User: The target is a Roadblock/LAMTOR2 domain-containing protein from Natrialbaceae: MTDPDSTYGEVVAYARDDLGDDLRAVDYFDSTEYASLYIRDDVAGLYTESEFERMSVERMSNLLNVSFFEGIYDVGDFQYSVRRFDEALLIFIPVSDSSGLVISTEVDLSTSIVRFAEECFDLAQAATE

The starting antibody Fv, numbered sequentially along each chain, is: VH: EVQLVESGGGLVQPGGSLRLSCAASGLTVSSYNMRWVRQAPGKGLEWVSLIIPGGNTDYADSVKGRFIISRHNSKNILYLQMNSLRAEDTAVYFCARSNMAVGADVWGQGTAVTVSA VL: DIQLTQSPSFLSASVGDRVTITCRASQGIDDYLAWYQQKPGRAPKLLIYAASNLFSGVPSRFSGSGSGTVFTLTISSLQPEDFATYYCQQTYDTPTTFGQGTKLEIK

This is the structural model for those sequences.
């Protein structure tokens, strides 16, 4: 079994290089595992074990929505989504039918979130081929 | 292959200190919830301490204030610093990777700690 | 803290028997319940997670059921290698507590 830290190391490296202090976290999840691949120190202080676990439930819900939306819109394969909250942007990137990455950033970025998300998607696809 | 290997156990006097190490391979300790679990001779399993990826920690009431869980990220080692040891701390200490959805799916072999005069 | 009580504490059975071990929680824990097997001198091994899901590599003669406060582990046809102590663990809330154990001896 390939370690997600090894598999997605280039995604983490790109995200850190491009966003610097604007990068909050990079997480991997699948049906039984969830791993924090990167977390900024001040964000790290925000979570109990229970809160970390609840984020994994939301992530699996995102995967269910992928199949649903692909069936309804008929515009090709889902690649990524960006959700904006008051204090963070969350980028969801499915990497298989049962696994994905979630990348959390600050809301006021000096760079394009779309360009950033596209590059993260491309690197994640390359890591799994 | 994923492995956790504990070391540092031994015989220590009451009131003494000991540091346990858990060397990990095939997993990155800082990416996961990591736990220490102990088992007194002839007894059941007892949770001792937790560190989560962000570095927040938690402890069983019986060890709070005396034990400190920590990790060294570049060495990929989990630690348990045990201070003010008591006879009731005598146990085999296991490190484990765990999460609340699945429980502890990776365990080390354990290291024995004996606290006696 | 959530207390888990296993029954029986001790069980003796023959190869081929069906064995059931019960774990009762002091409050509702939904399905956040894991089962472990531990042989003497060895680390625990995860068998069942989320009350009923068989962990990878675990023989299909093991199964789990239950939700809320009462859970069971069943071994459908006991084998010689199943001699061990079995523990339940709730993973609903911290501290994540264990049952006291059930020692299974094979006649």
């Amino acid at each position: 079994m390939t370690d997600p830290d090894s598999t997605y190391g280039e995604v983490v490296a790109y995200a850190r290089d491009d966003l610097g202090d604007d990068l909050r976290a990079v997480d991997y999840f699948d049906s039984t595992e969830y791993a924090s691949l990167y977390i900024r120190d001040d964000v790290a202080g925000l979570y109990t074990e229970s809160e970390f676990e609840r984020m994994s439930v939301e992530r699996m819900s995102n995967l269910l929505n992928v199949s649903f939306f692909e069936g309804i819109y008929d515009v090709g394969d889902f690649q990524y989504s960006v959700r904006r909250f008051d204090e963070a942007l969350l980028i969801f990137i499915p990497v298989s039918d049962s696994s994905g990455l979630v990348i959390s950033t600050e809301v006021d970025l000096s760079t394009s979130i779309v360009r950033f998300a596209e590059e993260c998607f491309d690197l994640a696809q390359a890591a799994t081929e | 292959e994923v492995q956790l290997v504990e070391s540092g156990g031994g015989l220590v006097q009451p009131g003494g200190s000991l540091r346990l190490s858990c060397a990990a391979s095939g997993l990155t300790v800082s990416s996961y919830n990591m736990r220490w679990v102990r088992q007194a001779p002839g007894k059941g399993l007892e949770w001792v301490s937790l560190i989560i990826p962000g570095g927040n920690t938690d402890y069983a009431d019986s060890v709070k204030g005396r034990f400190i869980i920590s990790r060294h990220n570049s060495k990929n080692i989990l630690y348990l610093q045990m201070n003010s040891l008591r006879a009731e701390d005598t146990a085999v200490y296991f490190c484990a990777r765990s999460n609340m959805a699945v429980g502890a799916d990776v365990w080390g072999q354990g290291t024995a700690v004996t606290v006696s005069a | 803290d959530i207390q888990l009580t296993q029954s029986p504490s001790f069980l003796s059975a023959s190869v081929g028997d069906r064995v059931t071990i019960t774990c009762r929680a002091s409050q509702g824990i939904d399905d956040y319940l894991a089962w472990y097997q531990q042989k003497p001198g060895r680390a625990p091994k995860l068998l069942i997670y989320a009350a009923s899901n068989l962990f990878s590599g675990v023989p299909s003669r093991f199964s789990g059921s239950g939700s809320g406060t009462v859970f069971t582990l069943t071994i459908s046809s006991l084998q010689p290698e199943d001699f061990a102590t079995y523990y339940c663990q709730q993973t609903y809330d911290t501290p994540t507590t264990f049952g006291q154990g059930t020692k299974l001896e094979i006649k």

Reply: All structures and substitution effects here come from computational prediction, not measurement.

User: Describe the change in predicted affinity resulting from VH L27P and V102I.

Reply: Predicted affinity falls sharply. In the parent sequence, VH Leu27 grazes target Asp3 and VH Val102 rests against target Thr32. The variant has no reliable placement on the target. Proline may distort CDR-H1, or isoleucine may crowd Thr32.

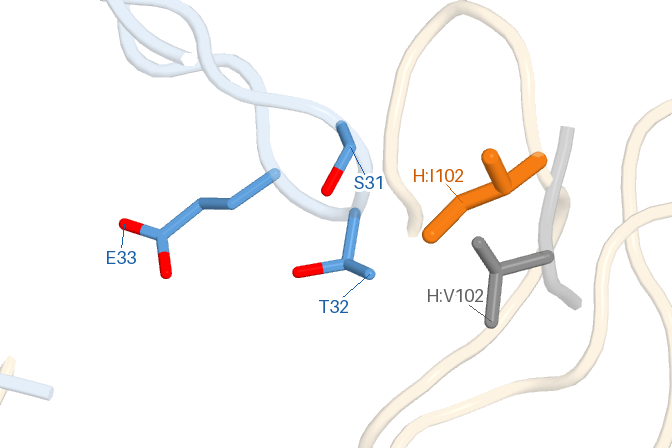
VH V102I beside target Ser31, Thr32 and Glu33, with the old side chain gray, the new one orange and target residues blue. Each close-up shows one of several predicted models, with close polar atoms joined by dashes; some don't hold up in repeat predictions, and the text doesn't count them.

User: My colleague expects VH I52D, N99V and D105Y to weaken binding. Do the predictions agree?

Reply: Yes, predicted binding is far weaker, with no dependable pose. VH Ile52 normally lies against target Thr48 and Glu49, so aspartate could bring repulsion. Valine cannot supply the side-chain hydrogen bond from VH Asn99 to the target's Thr32 backbone. Any benefit from removing the VH Asp105 charge near target Glu33 is hidden.

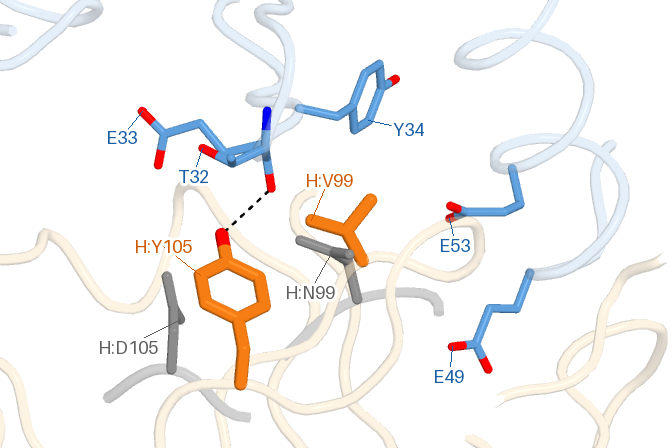
VH N99V and D105Y near target Thr32, Glu33 and Tyr34.

User: Tighter or looser after VH G54W with VL Y49N and D93H?

Reply: Much looser, by prediction, and the pose is uncertain. VH Gly54 skims target Ile39 and Ala44, where tryptophan may not fit. Asparagine removes the VL Tyr49 ring from target Thr32, while VL Asp93 has little contact with target Ser50 to lose.

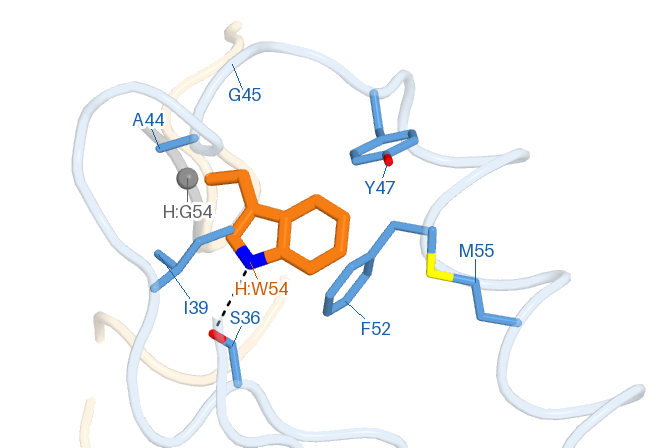
VH G54W among target Ile39, Ala44, Tyr47 and Phe52.

User: How does predicted affinity respond to VH N33S and V102A?

Reply: It rises substantially, and this becomes the parent sequence. VH Asn33 hydrogen-bonds to target Glu49, whereas Ser33 bonds to Glu53, one helical turn along. The VH Arg35 salt bridge makes the same switch. VH Ala102 still touches target Thr32. Target Glu49 exchanges contact with VH Met100 for VH Asp58, and VL Tyr32 meets target Val57. Smaller side chains may let the helix settle differently, though neither substitution is tested alone.

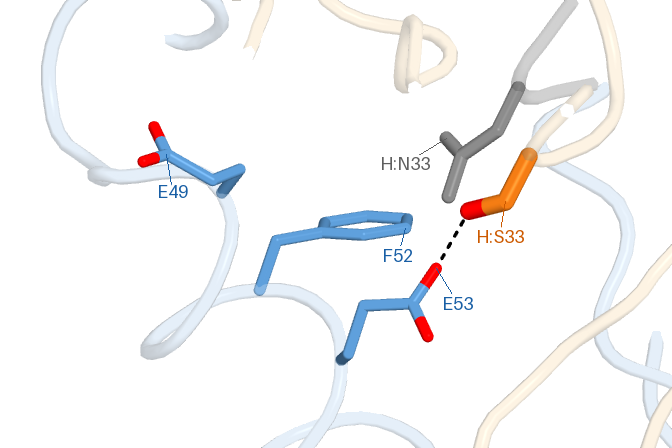
VH N33S beside target Glu49, Phe52 and Glu53.

User: Is my colleague right that VH L27K with S33Y binds more poorly than the new parent sequence?

Reply: Yes, far more poorly in the prediction, which yields no convincing complex. VH Leu27 only brushes target Asp3, but VH Ser33 hydrogen-bonds to target Glu53. Tyrosine keeps a hydroxyl on a much longer side chain that may not fit, although the lysine could also contribute.

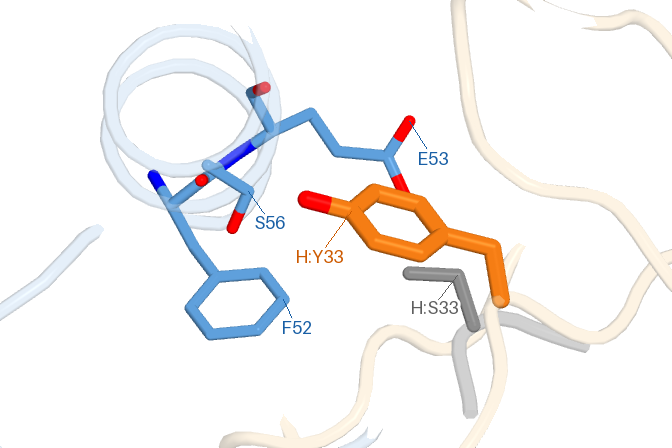
VH S33Y laid onto the parent sequence's pose, near target Phe52, Glu53 and Ser56.

User: Do VH S30A, I52E and A101V tighten or loosen binding?

Reply: They loosen predicted binding greatly, leaving the pose unresolved. VH Ser30 lies at the fringe of target Ser36, and VH Ala101 lightly touches target Val57 and Met60. VH Ile52 now packs against target Glu49 and Phe52, so an acid there is again a plausible culprit.

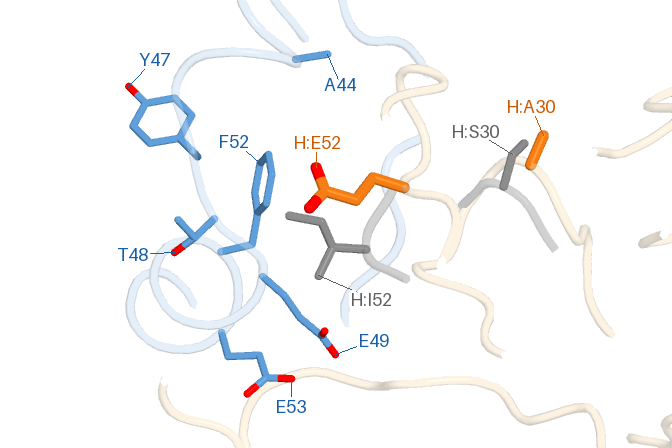
VH I52E and S30A, with target Thr48, Glu49 and Phe52.

User: What happens to predicted affinity with VH S33N and G54N?

Reply: It drops steeply, and no trustworthy pose emerges. The variant gives up the VH Ser33 hydroxyl that bonds to target Glu53 and adds bulk at VH Gly54, beside target Ala44. The starting design docks with Asn33, so that residue alone need not prevent docking.

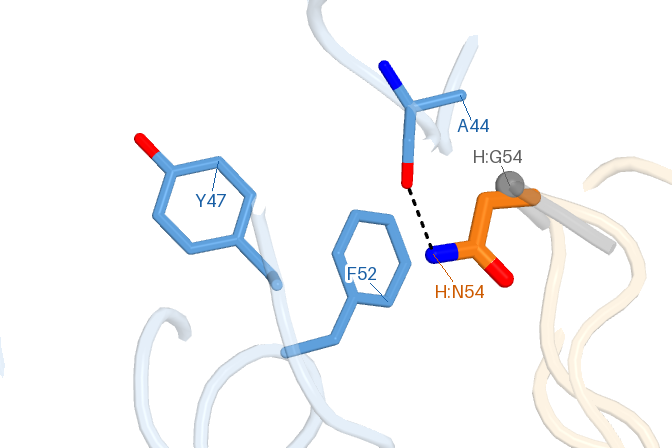
VH G54N near target Ala44, Tyr47 and Phe52.

User: My colleague thinks VH G54V alone binds more poorly. Is that so?

Reply: Yes, predicted binding is weaker. Glycine hardly reaches target Ala44, while valine packs against target Ile39, Ala44 and Phe52. However, VH Asp58 loses target Glu49, and VL Tyr32 loses target Val57. A side chain here may shift the antibody or strain CDR-H2, which would also fit the tryptophan and asparagine variants.

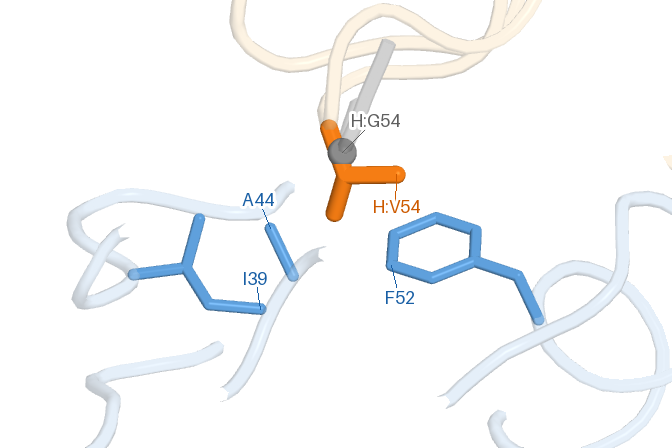
VH G54V against target Ile39, Ala44 and Phe52.

User: Tighter or looser with VH Y32R, N99H and A102V?

Reply: Neither, really: predicted affinity is comparable, and the parent sequence stays. VH Tyr32 hydrogen-bonds to target Glu33 and covers Glu33 through Ala35; arginine keeps Ala35 and forms salt bridges with Asp3, Asp5 and Glu33. VH His99 trades the bond to the target's Thr32 backbone for one to Ser56, and touches Tyr34 and Val57. VH Val102 still meets Thr32. VH Ser31 loses a bond to the target's Ser36 backbone, while VH Asp105 no longer crowds target Glu33. Gains and losses may cancel.

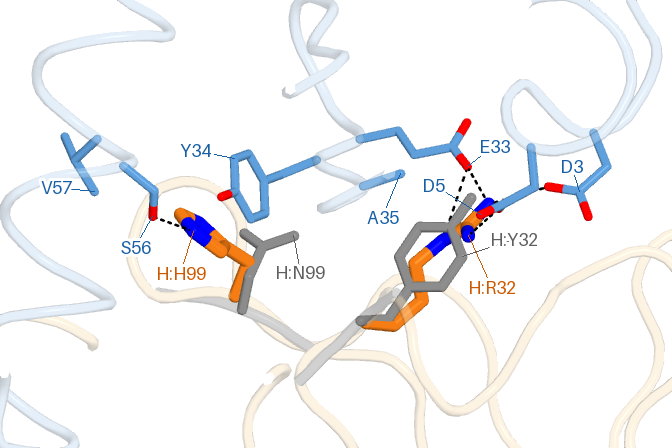
VH Y32R and N99H with target Asp3, Asp5, Glu33, Tyr34 and Ser56.

User: Describe the predicted effect of VH S33N with VL Y92D and T94L.

Reply: Predicted affinity falls a long way, with no credible docking. In the parent sequence, VH Ser33 hydrogen-bonds to target Glu53, the VL Tyr92 backbone to target Arg54, and VL Thr94 to target Ser50. Leucine lacks threonine's hydroxyl, and reversing VH Ser33 may also cost something.

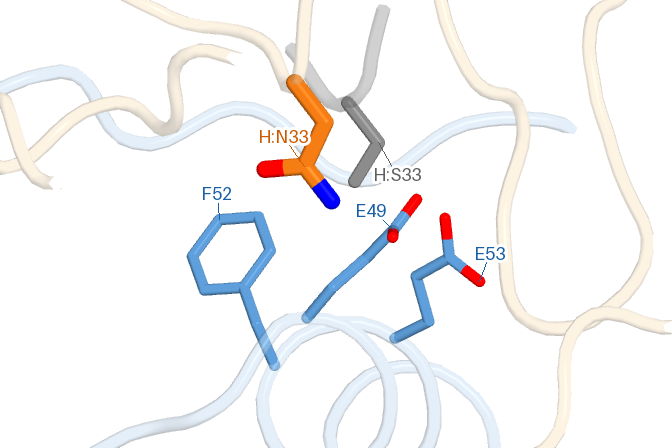
VH S33N near target Glu49, Phe52 and Glu53.

User: Would my colleague be right to expect weaker binding from VH T28H, N56W and R97M?

Reply: Yes, it is predicted to be much weaker, without a settled pose. VH Thr28 hydrogen-bonds to target Asp5, VH Asn56 bonds to the target's Tyr47 backbone, and VH Arg97 forms a salt bridge with target Glu33. Methionine cannot pair with that charge, and the larger rings may fit poorly.

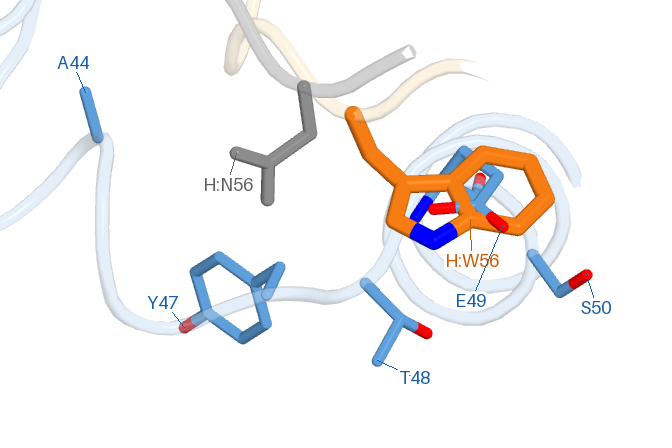
VH N56W laid onto the parent sequence's pose, near target Tyr47, Thr48 and Glu49.

User: Is binding tighter or looser after VH N99D and A102P with VL Y49W?

Reply: Far looser, as predicted, with no reliable complex. All the replaced residues meet target Thr32: VH Asn99 by a backbone-directed hydrogen bond, VH Ala102 and VL Tyr49 by packing. Aspartate adds negative charge near target Glu33, proline constrains CDR-H3, and tryptophan needs more room. Any could be responsible.

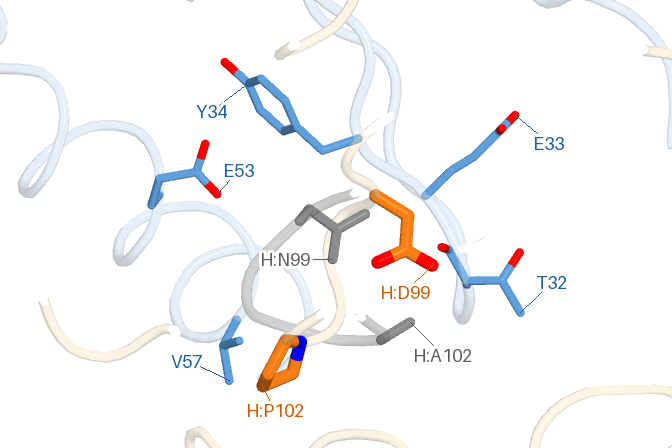
VH N99D and A102P near target Thr32, Glu33 and Tyr34.

User: How does VH N56S change predicted affinity?

Reply: It rises, and the substitution joins the parent sequence. Asparagine hydrogen-bonds to the target's Tyr47 backbone, whereas serine packs against target Glu49. VH Ala101 also gains contact with target Val57. The shorter side chain may allow a closer fit along the helix.

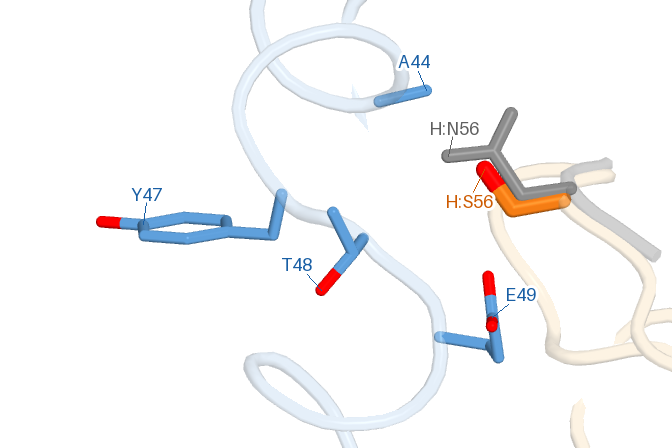
VH N56S beside target Tyr47, Thr48 and Glu49.

User: My colleague suspects that VH D105S with VL Y32F and F55Y weakens binding. True?

Reply: No, predicted binding is stronger, and these substitutions are kept. VH Asp105 holds a negative charge against target Glu33, while serine hydrogen-bonds to it. VL Phe32 preserves packing on target Val57, as VL Tyr55 does on target Thr32. VH Ala101 loses Val57, and the VL Tyr92 backbone loses its bond to target Arg54. Relieved repulsion is a likely explanation, but no variant isolates it.

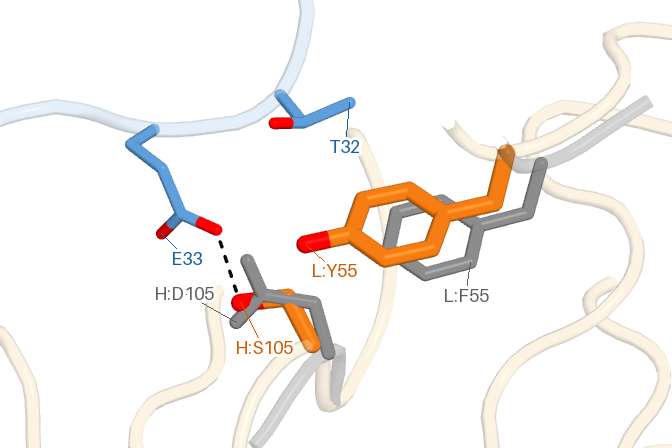
VH D105S and VL F55Y beside target Thr32 and Glu33.

User: Which design is best overall, and what does this target want?

Reply: The best carries VH N33S, N56S, V102A and D105S with VL Y32F and F55Y. Its predicted binding is far stronger than the starting design's, with a confidently modelled interface: VH: EVQLVESGGGLVQPGGSLRLSCAASGLTVSSYSMRWVRQAPGKGLEWVSLIIPGGSTDYADSVKGRFIISRHNSKNILYLQMNSLRAEDTAVYFCARSNMAAGASVWGQGTAVTVSA VL: DIQLTQSPSFLSASVGDRVTITCRASQGIDDFLAWYQQKPGRAPKLLIYAASNLYSGVPSRFSGSGSGTVFTLTISSLQPEDFATYYCQQTYDTPTTFGQGTKLEIK

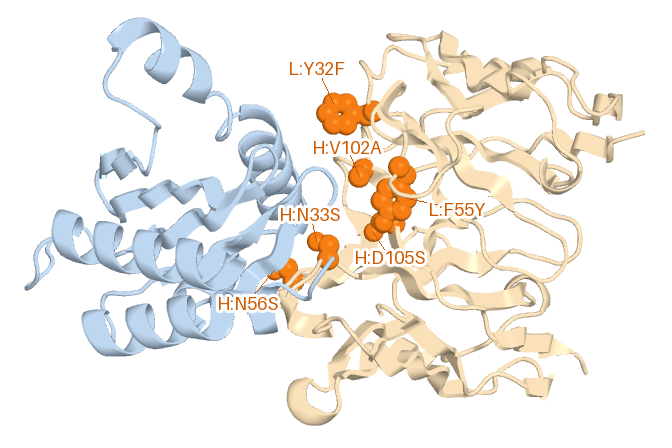
The final complex, with the target pale blue, the binder pale orange and side chains differing from the start as orange spheres.

The predictions favor hydrogen-bond donors and positive charges facing the target's acids: VH Thr28 and Ser31 at Asp5, VH Ser33 and Arg35 at Glu53, and VH Arg97 and Ser105 at Glu33. Target backbone atoms find partners too: Ser36 with VH Ser31, Thr32 with VH Asn99 and, in this final model, Tyr47 with VH Ser56.

Nonpolar packing comes from VH Ile52 and Pro53 at target Phe52, VH Ala101 at Met60, and VL Phe32 at Val57. VH Ala102 and VL Tyr49 and Tyr55 surround target Thr32.

Single substitutions support glycine over valine at VH 54 and serine over asparagine at VH 56. Combined variants suggest, less certainly, avoiding bulky rings at VH 33, 54 and 56, acids at VH 52 and 99, new prolines in the VH loops, and loss of VH Arg97.